# Ranking minibinder variants against the RecR Toprim domain

The target is the Toprim domain of recombination protein RecR from Treponema pallidum.

Target sequence: GIICVVERAQDVEMMAGVGEYRGLFHVLGGVIAPLEGVGPDQLRIAALLKRLQESSVREVILALNPTVEGDTTALYVQKILANFPVIVTRLASGIP

Starting binder: SPELERKIYLKTNYLEILGMLLDKLMRKIKAGKDRGKYIRYYKRVLEIYQENAKELEELIEELEAQ

The predicted pose of the binder on its target:
């Protein structure tokens, strides 16, 4: 199975509305933004790990915007998933 | 406790990300454009790093107490 990680709930409609993705979504609730006091413990990243441990998901697609904060978040998620038996890919332009 | 170990894992990886941000900011400082701005950002990220390192120490103390 495949899970698509997005920043906000409205991004789900964007991904589904383009009509090409019909799999699962995980909404982080934001991005890692250290200068603004937002770390990973304020996002649904621990929940993502639990969800992956309890499922047969084999691919994680990162649909994070190509901003400094989105890049930071993608690097973090890729790093914490390195030991999971999943393929992690990132959309080049983020959400269509 | 698995939950404590997960918190330690997530925090350890965040500290590595903060370290990578410090390296990136130093490259900006060396490039010379907007040097003062990037020095200010470097200092703020360093403070955040130090705070998160203190939090990790507290988690390790918690683990030791189990």
């Amino acid at each position: 199975g495949i899970i698509c990680v997005v920043e906000r709930a409205q991004d789900v409609e964007m991904m589904a509305g383009v009509g090409e993705y019909r799999g699962l979504f995980h909404v982080l609730g934001g991005v890692i933004a250290p200068l603004e006091g937002v770390g990973p413990d304020q996002l649904r990243i621990a929940a993502l790990l639990k969800r992956l441990q309890e499922s047969s998901v084999r691919e994680v697609i990162l649909a994070l915007n190509p901003t400094v904060e989105g890049d930071t978040t993608a690097l973090y998620v890729q790093k914490i998933l390195a030991n999971f038996p999943v393929i992690v890919t990132r959309l080049a332009s983020g959400i269509p | 406790s698995p939950e404590l170990e997960r918190k330690i894992y997530l925090k350890t990886n965040y500290l590595e990300i903060l370290g990578m941000l410090l390296d990136k900011l130093m490259r900006k400082i060396k490039a010379g454009k907007d040097r003062g701005k990037y020095i200010r950002y470097y200092k703020r990220v360093l403070e955040i790093y130090q705070e998160n390192a203190k939090e990790l120490e507290e988690l390790i103390e918690e683990l030791e107490a189990q």

Every structure and outcome here reflects a prediction model's reading of the interface, and none is a lab measurement.

## Variant 1: N13→F

The starting binder is the first reference, meaning the best design so far. Its N13, on helix 1, rests against target K79 and I80. With phenylalanine there, the variant comes out far behind in the prediction. The model cannot place it reliably, so there are no new contacts to read. A rigid aromatic ring may be too bulky for this spot.

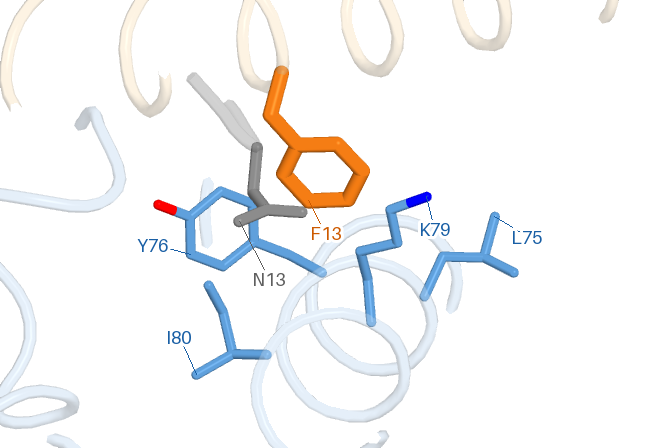
N13→F beside target L75, Y76, K79 and I80, with the old side chain gray, the new one orange and target residues blue. In every panel, a dashed line is a polar contact in that particular model; the description keeps to bonds found in a majority of the models.

## Variant 2: I48→W

Binder I48, on helix 2, touches target P34. Tryptophan makes this a poorer predicted binder. W48 contacts target P34 and G37 and hydrogen-bonds to the P34 backbone, but binder L18 loses P34, and binder V45 shifts from target L35 to P34. The large ring probably gains its contacts at the expense of the surrounding fit.

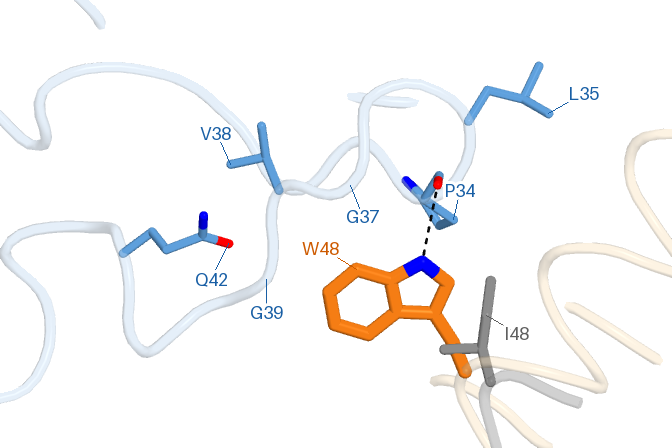
I48→W near target P34, L35 and G37.

## Variant 3: E16→D

On binder helix 1, E16 lies against target K79 and forms a salt bridge with it. The aspartate version comes out ahead in the prediction and becomes the reference. D16 keeps both interactions, while binder R6 gains contact with target L49. A shorter acid has less flexibility to lose on binding, but the unchanged local contacts offer no clear explanation.

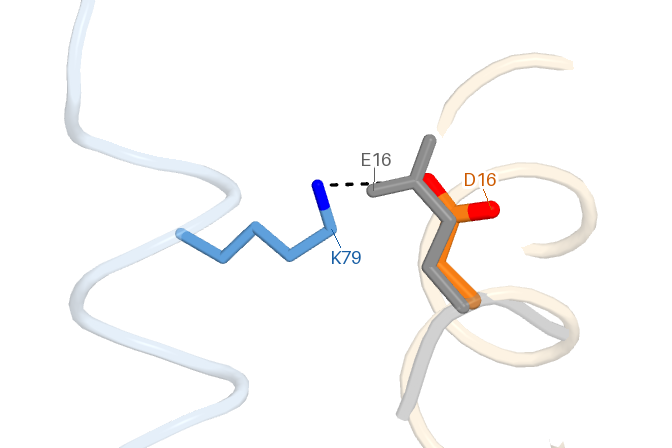
E16→D next to target K79.

## Variant 4: Y14→A

Binder Y14, on helix 1, sits against target I32, G39 and P40, where a loop meets a helix. Cutting it back to alanine gives a much poorer predicted binder. A14 touches target P40 and Y76 but misses I32 and G39. Among other shifts, binder R6, L18 and M20 lose target L49, P34 and L75, respectively. The ring likely fills space that a methyl group cannot, helping seat the whole helix.

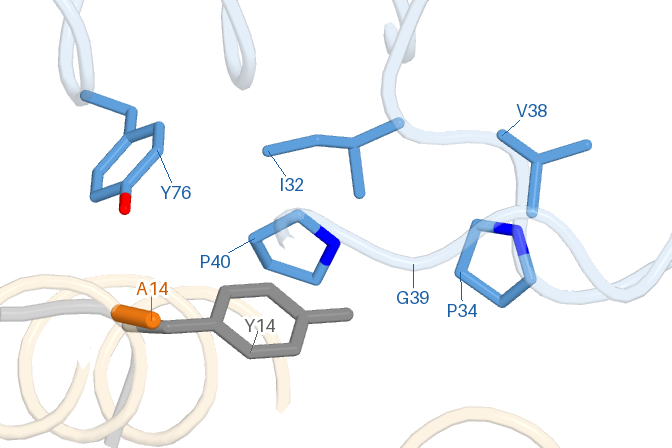
Y14→A among target I32, G39, P40 and Y76.

## Variant 5: L10→Y and I48→V

Binder L10, on helix 1, nestles among target A46, L49 and I80, and its backbone hydrogen-bonds to target Y76. Binder I48 meets target P34. Together, the edits come out behind in the prediction.

Y10 keeps L49 and I80 but loses A46 and the hydrogen bond, and V48 only grazes P34. Binder Y9 leaves target I80 for a hydrogen bond to N83, and binder K24 gains a salt bridge to target D71. Tyrosine may fit the leucine's hydrophobic site badly, though neither edit is tested alone.

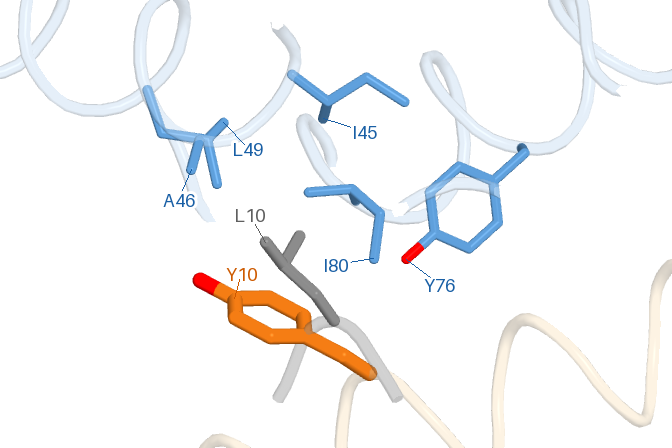
L10→Y facing target A46, L49, Y76 and I80.

## Variant 6: I17→G

From binder helix 1, I17 leans on target L75 and Y76. The prediction puts the glycine variant far behind, with no trustworthy bound arrangement. Glycine removes the hydrophobic side chain and tends to destabilize helices, and either effect could contribute.

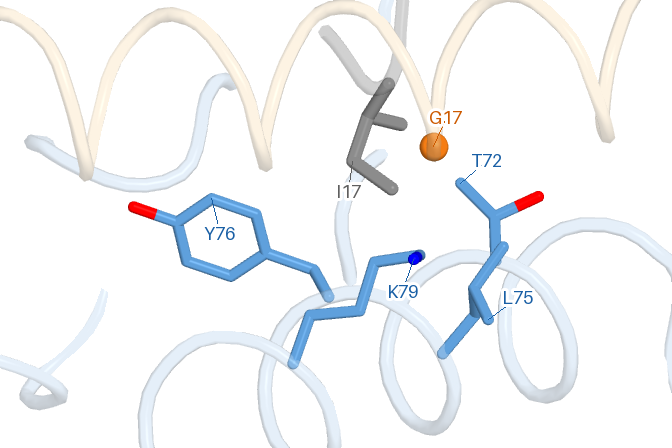
I17→G opposite target T72, L75, Y76 and K79.

## Variant 7: Y9→F and I48→V

Binder Y9, on helix 1, touches target I80 and hydrogen-bonds to its backbone, while binder I48 contacts target P34. This pair yields a better predicted binder, so both edits join D16 in the reference.

F9 gives up the hydrogen bond but contacts target L49 as well as I80. V48 has only marginal contact with P34, and binder V45 loses target L35. Phenylalanine plausibly suits its two nonpolar partners, but the credit belongs to the pair. Since V48 also appears in variant 5, its own effect remains uncertain.

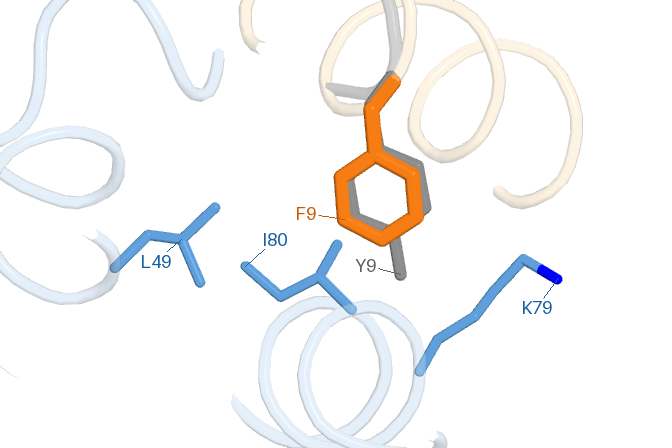
Y9→F alongside target L49, K79 and I80.

## Variant 8: L25→Y

Farther along binder helix 1, L25 has no consistent contact with the target. Tyrosine comes out ahead in the prediction and is carried into the reference. Y25 just brushes target L35. It may cover a little more surface at the rim, though so light a contact hardly explains the gain.

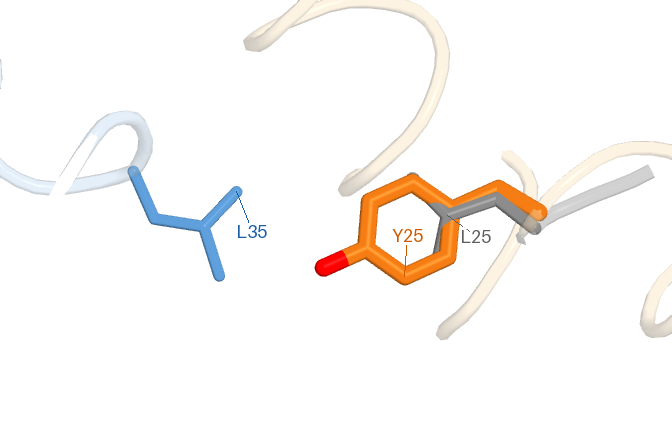
L25→Y near target L35.

## Variant 9: D16→E

This edit restores glutamate at binder position 16, where D16 touches target K79 and pairs with its charge. The prediction is essentially unchanged, and D16 stays. E16 makes the same contact and salt bridge. Aspartate's advantage in variant 3 may therefore depend on the surrounding sequence, or partly reflect variation between predictions.

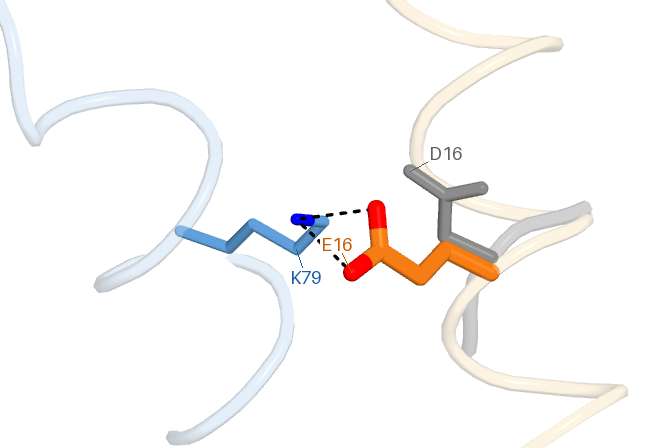
D16→E beside target K79.

## Variant 10: R6→M and D16→E

Binder R6, early in helix 1, lies on target A46 and L49 and hydrogen-bonds to Q53. Binder D16 pairs with target K79. The variant comes out level with the reference, which is retained. M6 loses the hydrogen bond but touches target A46, L49 and K50, and E16 keeps the salt bridge. Because D16→E alone changes little, methionine seems an adequate substitute for arginine's nonpolar stem.

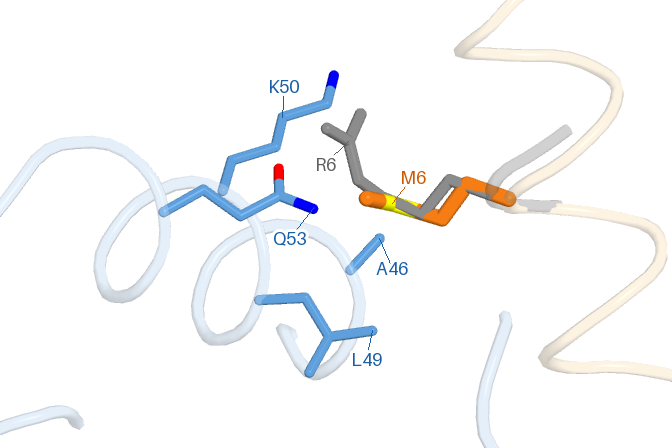
R6→M with target A46, L49, K50 and Q53.

## Variant 11: Y14→L and R44→I

Binder Y14 now contacts target I32, G39, P40 and Y76. On binder helix 2, R44 rests on target L35 and hydrogen-bonds to its backbone. Replacing both produces a far poorer predicted binder, which the model cannot dock with confidence. Leucine lacks the ring's reach, and isoleucine's side chain cannot donate a hydrogen bond. Variant 4 makes the loss of Y14 a suspect, but either edit could be responsible.

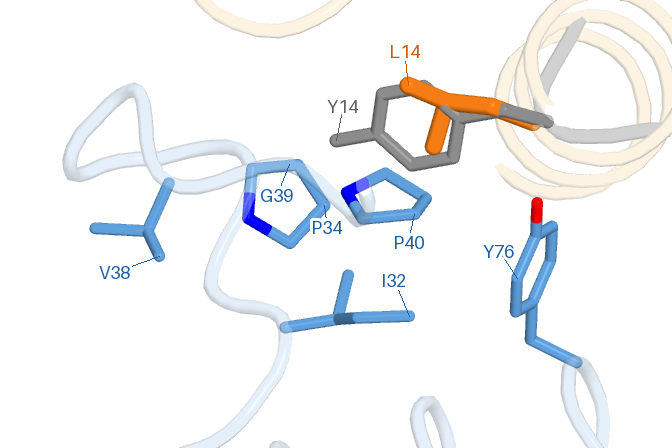
Y14→L, laid onto the reference's pose, near target I32, G39, P40 and Y76.

## Variant 12: D16→E and I17→V

Binder D16 pairs with target K79, and its neighbor I17 touches target L75, Y76 and K79. Predicted binding is about the same after these edits, so neither is kept. V17 reaches the same residues and E16 holds the salt bridge, although binder N13 no longer packs against K79 and binder R6 approaches the like charge of target K50. Unlike glycine, valine apparently preserves enough hydrophobic surface.

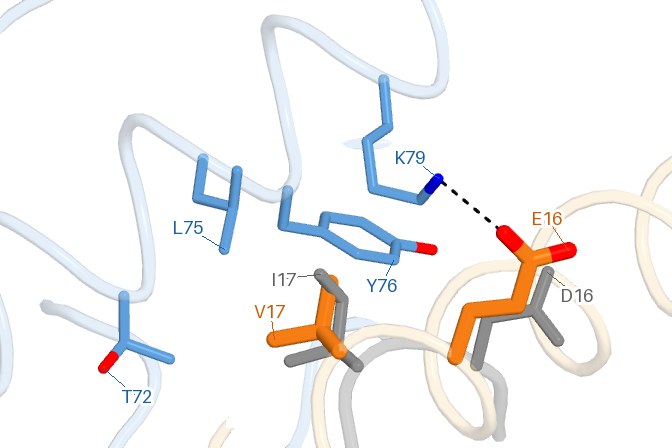
I17→V and D16→E facing target T72, L75, Y76 and K79.

## Variant 13: F9→I and I17→G

Binder F9 covers target L49 and I80, while binder I17 meets target L75, Y76 and K79. This variant falls far behind in the prediction, and no dependable complex emerges. I17→G alone does similar damage in variant 6, so it could account for the result, leaving isoleucine at position 9 unjudged.

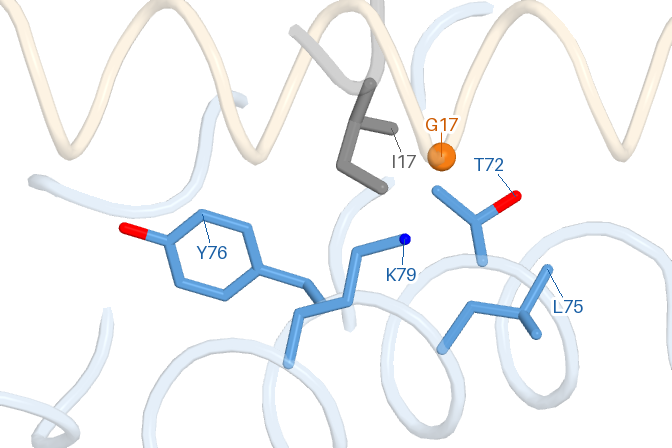
I17→G beside target T72, L75, Y76 and K79.

## Variant 14: Q66→E

Q66 sits in the loop at the binder's C-terminus and has no lasting target contact. Glutamate makes no real difference to the prediction, and the reference stands. E66 finds no partner on the target either, so its charge is probably too remote to matter.

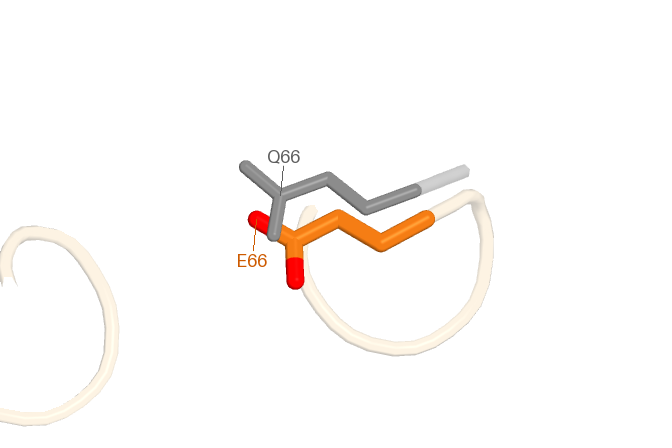
Q66→E, with no target residue close enough to draw.

## Variant 15: D16→N

This edit removes the charge that binder D16 uses in its salt bridge to target K79. The variant roughly ties in the prediction, leaving the reference as it is. N16 still touches K79 without the salt bridge, and binder R6 loses its hydrogen bond to target Q53. The charge pair seems dispensable, perhaps because water competes for both partners.

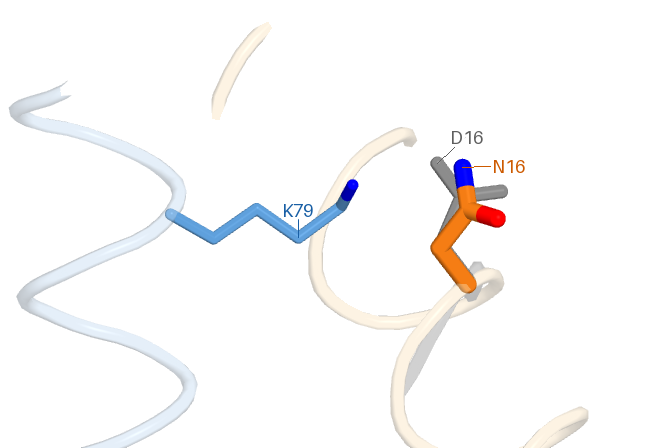
D16→N next to target K79.

## Variant 16: N13→E and L21→N

On binder helix 1, N13 touches target K79 and I80 and hydrogen-bonds to K79, while L21 rests on target P34. The pair comes out neither ahead nor behind in the prediction and is not adopted.

E13 forms a salt bridge with K79 and keeps I80. N21 leaves P34 and only skims target T72, and binder F9 loses target L49. The new charge pair might offset the lost packing, or both edits might matter little.

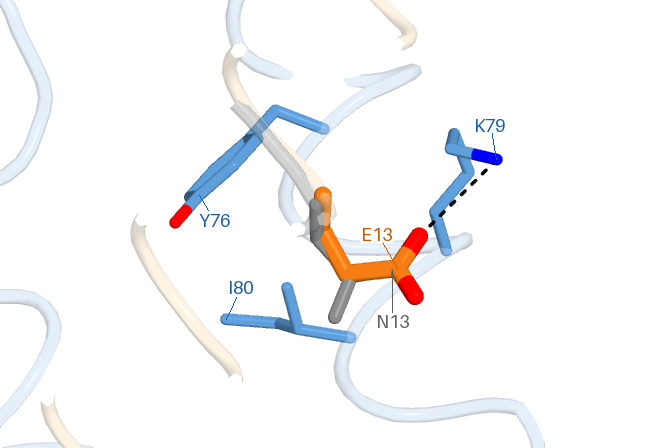
N13→E near target Y76, K79 and I80.

## The best design and what the target wants

Variant 8 is the best design overall. It carries Y9→F, E16→D, L25→Y and I48→V, and is a far better predicted binder than the start, with a confidently modelled interface.

Final sequence: SPELERKIFLKTNYLDILGMLLDKYMRKIKAGKDRGKYIRYYKRVLEVYQENAKELEELIEELEAQ

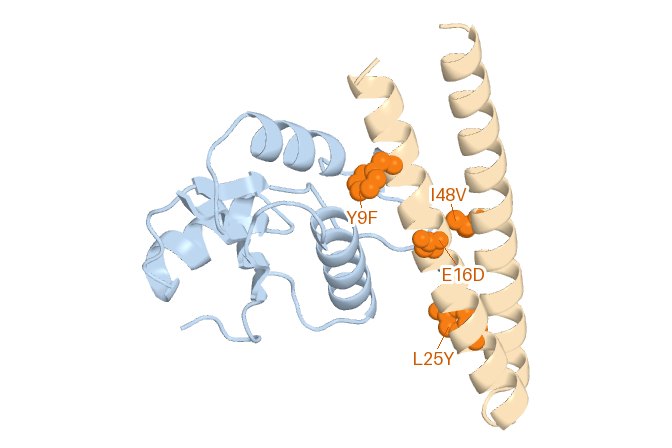
The final complex, with the target pale blue, the binder pale orange and side chains that differ from the start as orange spheres.

The predictions favor a largely hydrophobic face on binder helix 1. F9 and L10 cover target L49 and I80, the large Y14 ring spans target I32, G39, P40 and Y76, and isoleucine or valine at position 17 meets target L75 and Y76. Binder L18 and L21 add contact with target P34, while Y41 and R44 on helix 2 rest on target L35, though none of these is edited alone.

There is more latitude around target K79. Binder position 16 accepts aspartate, glutamate or asparagine, and position 13 takes asparagine or, at least alongside L21→N, glutamate. Elsewhere on the binder, arginine or methionine serves at 6, and tyrosine is preferred to leucine at 25.

The predictions argue most strongly against stripping down binder Y14 or I17, or placing phenylalanine at 13. They also disfavor tryptophan at 48 and possibly tyrosine at 10. Overall, they favor keeping the central side chains snugly packed over preserving every hydrogen bond or salt bridge.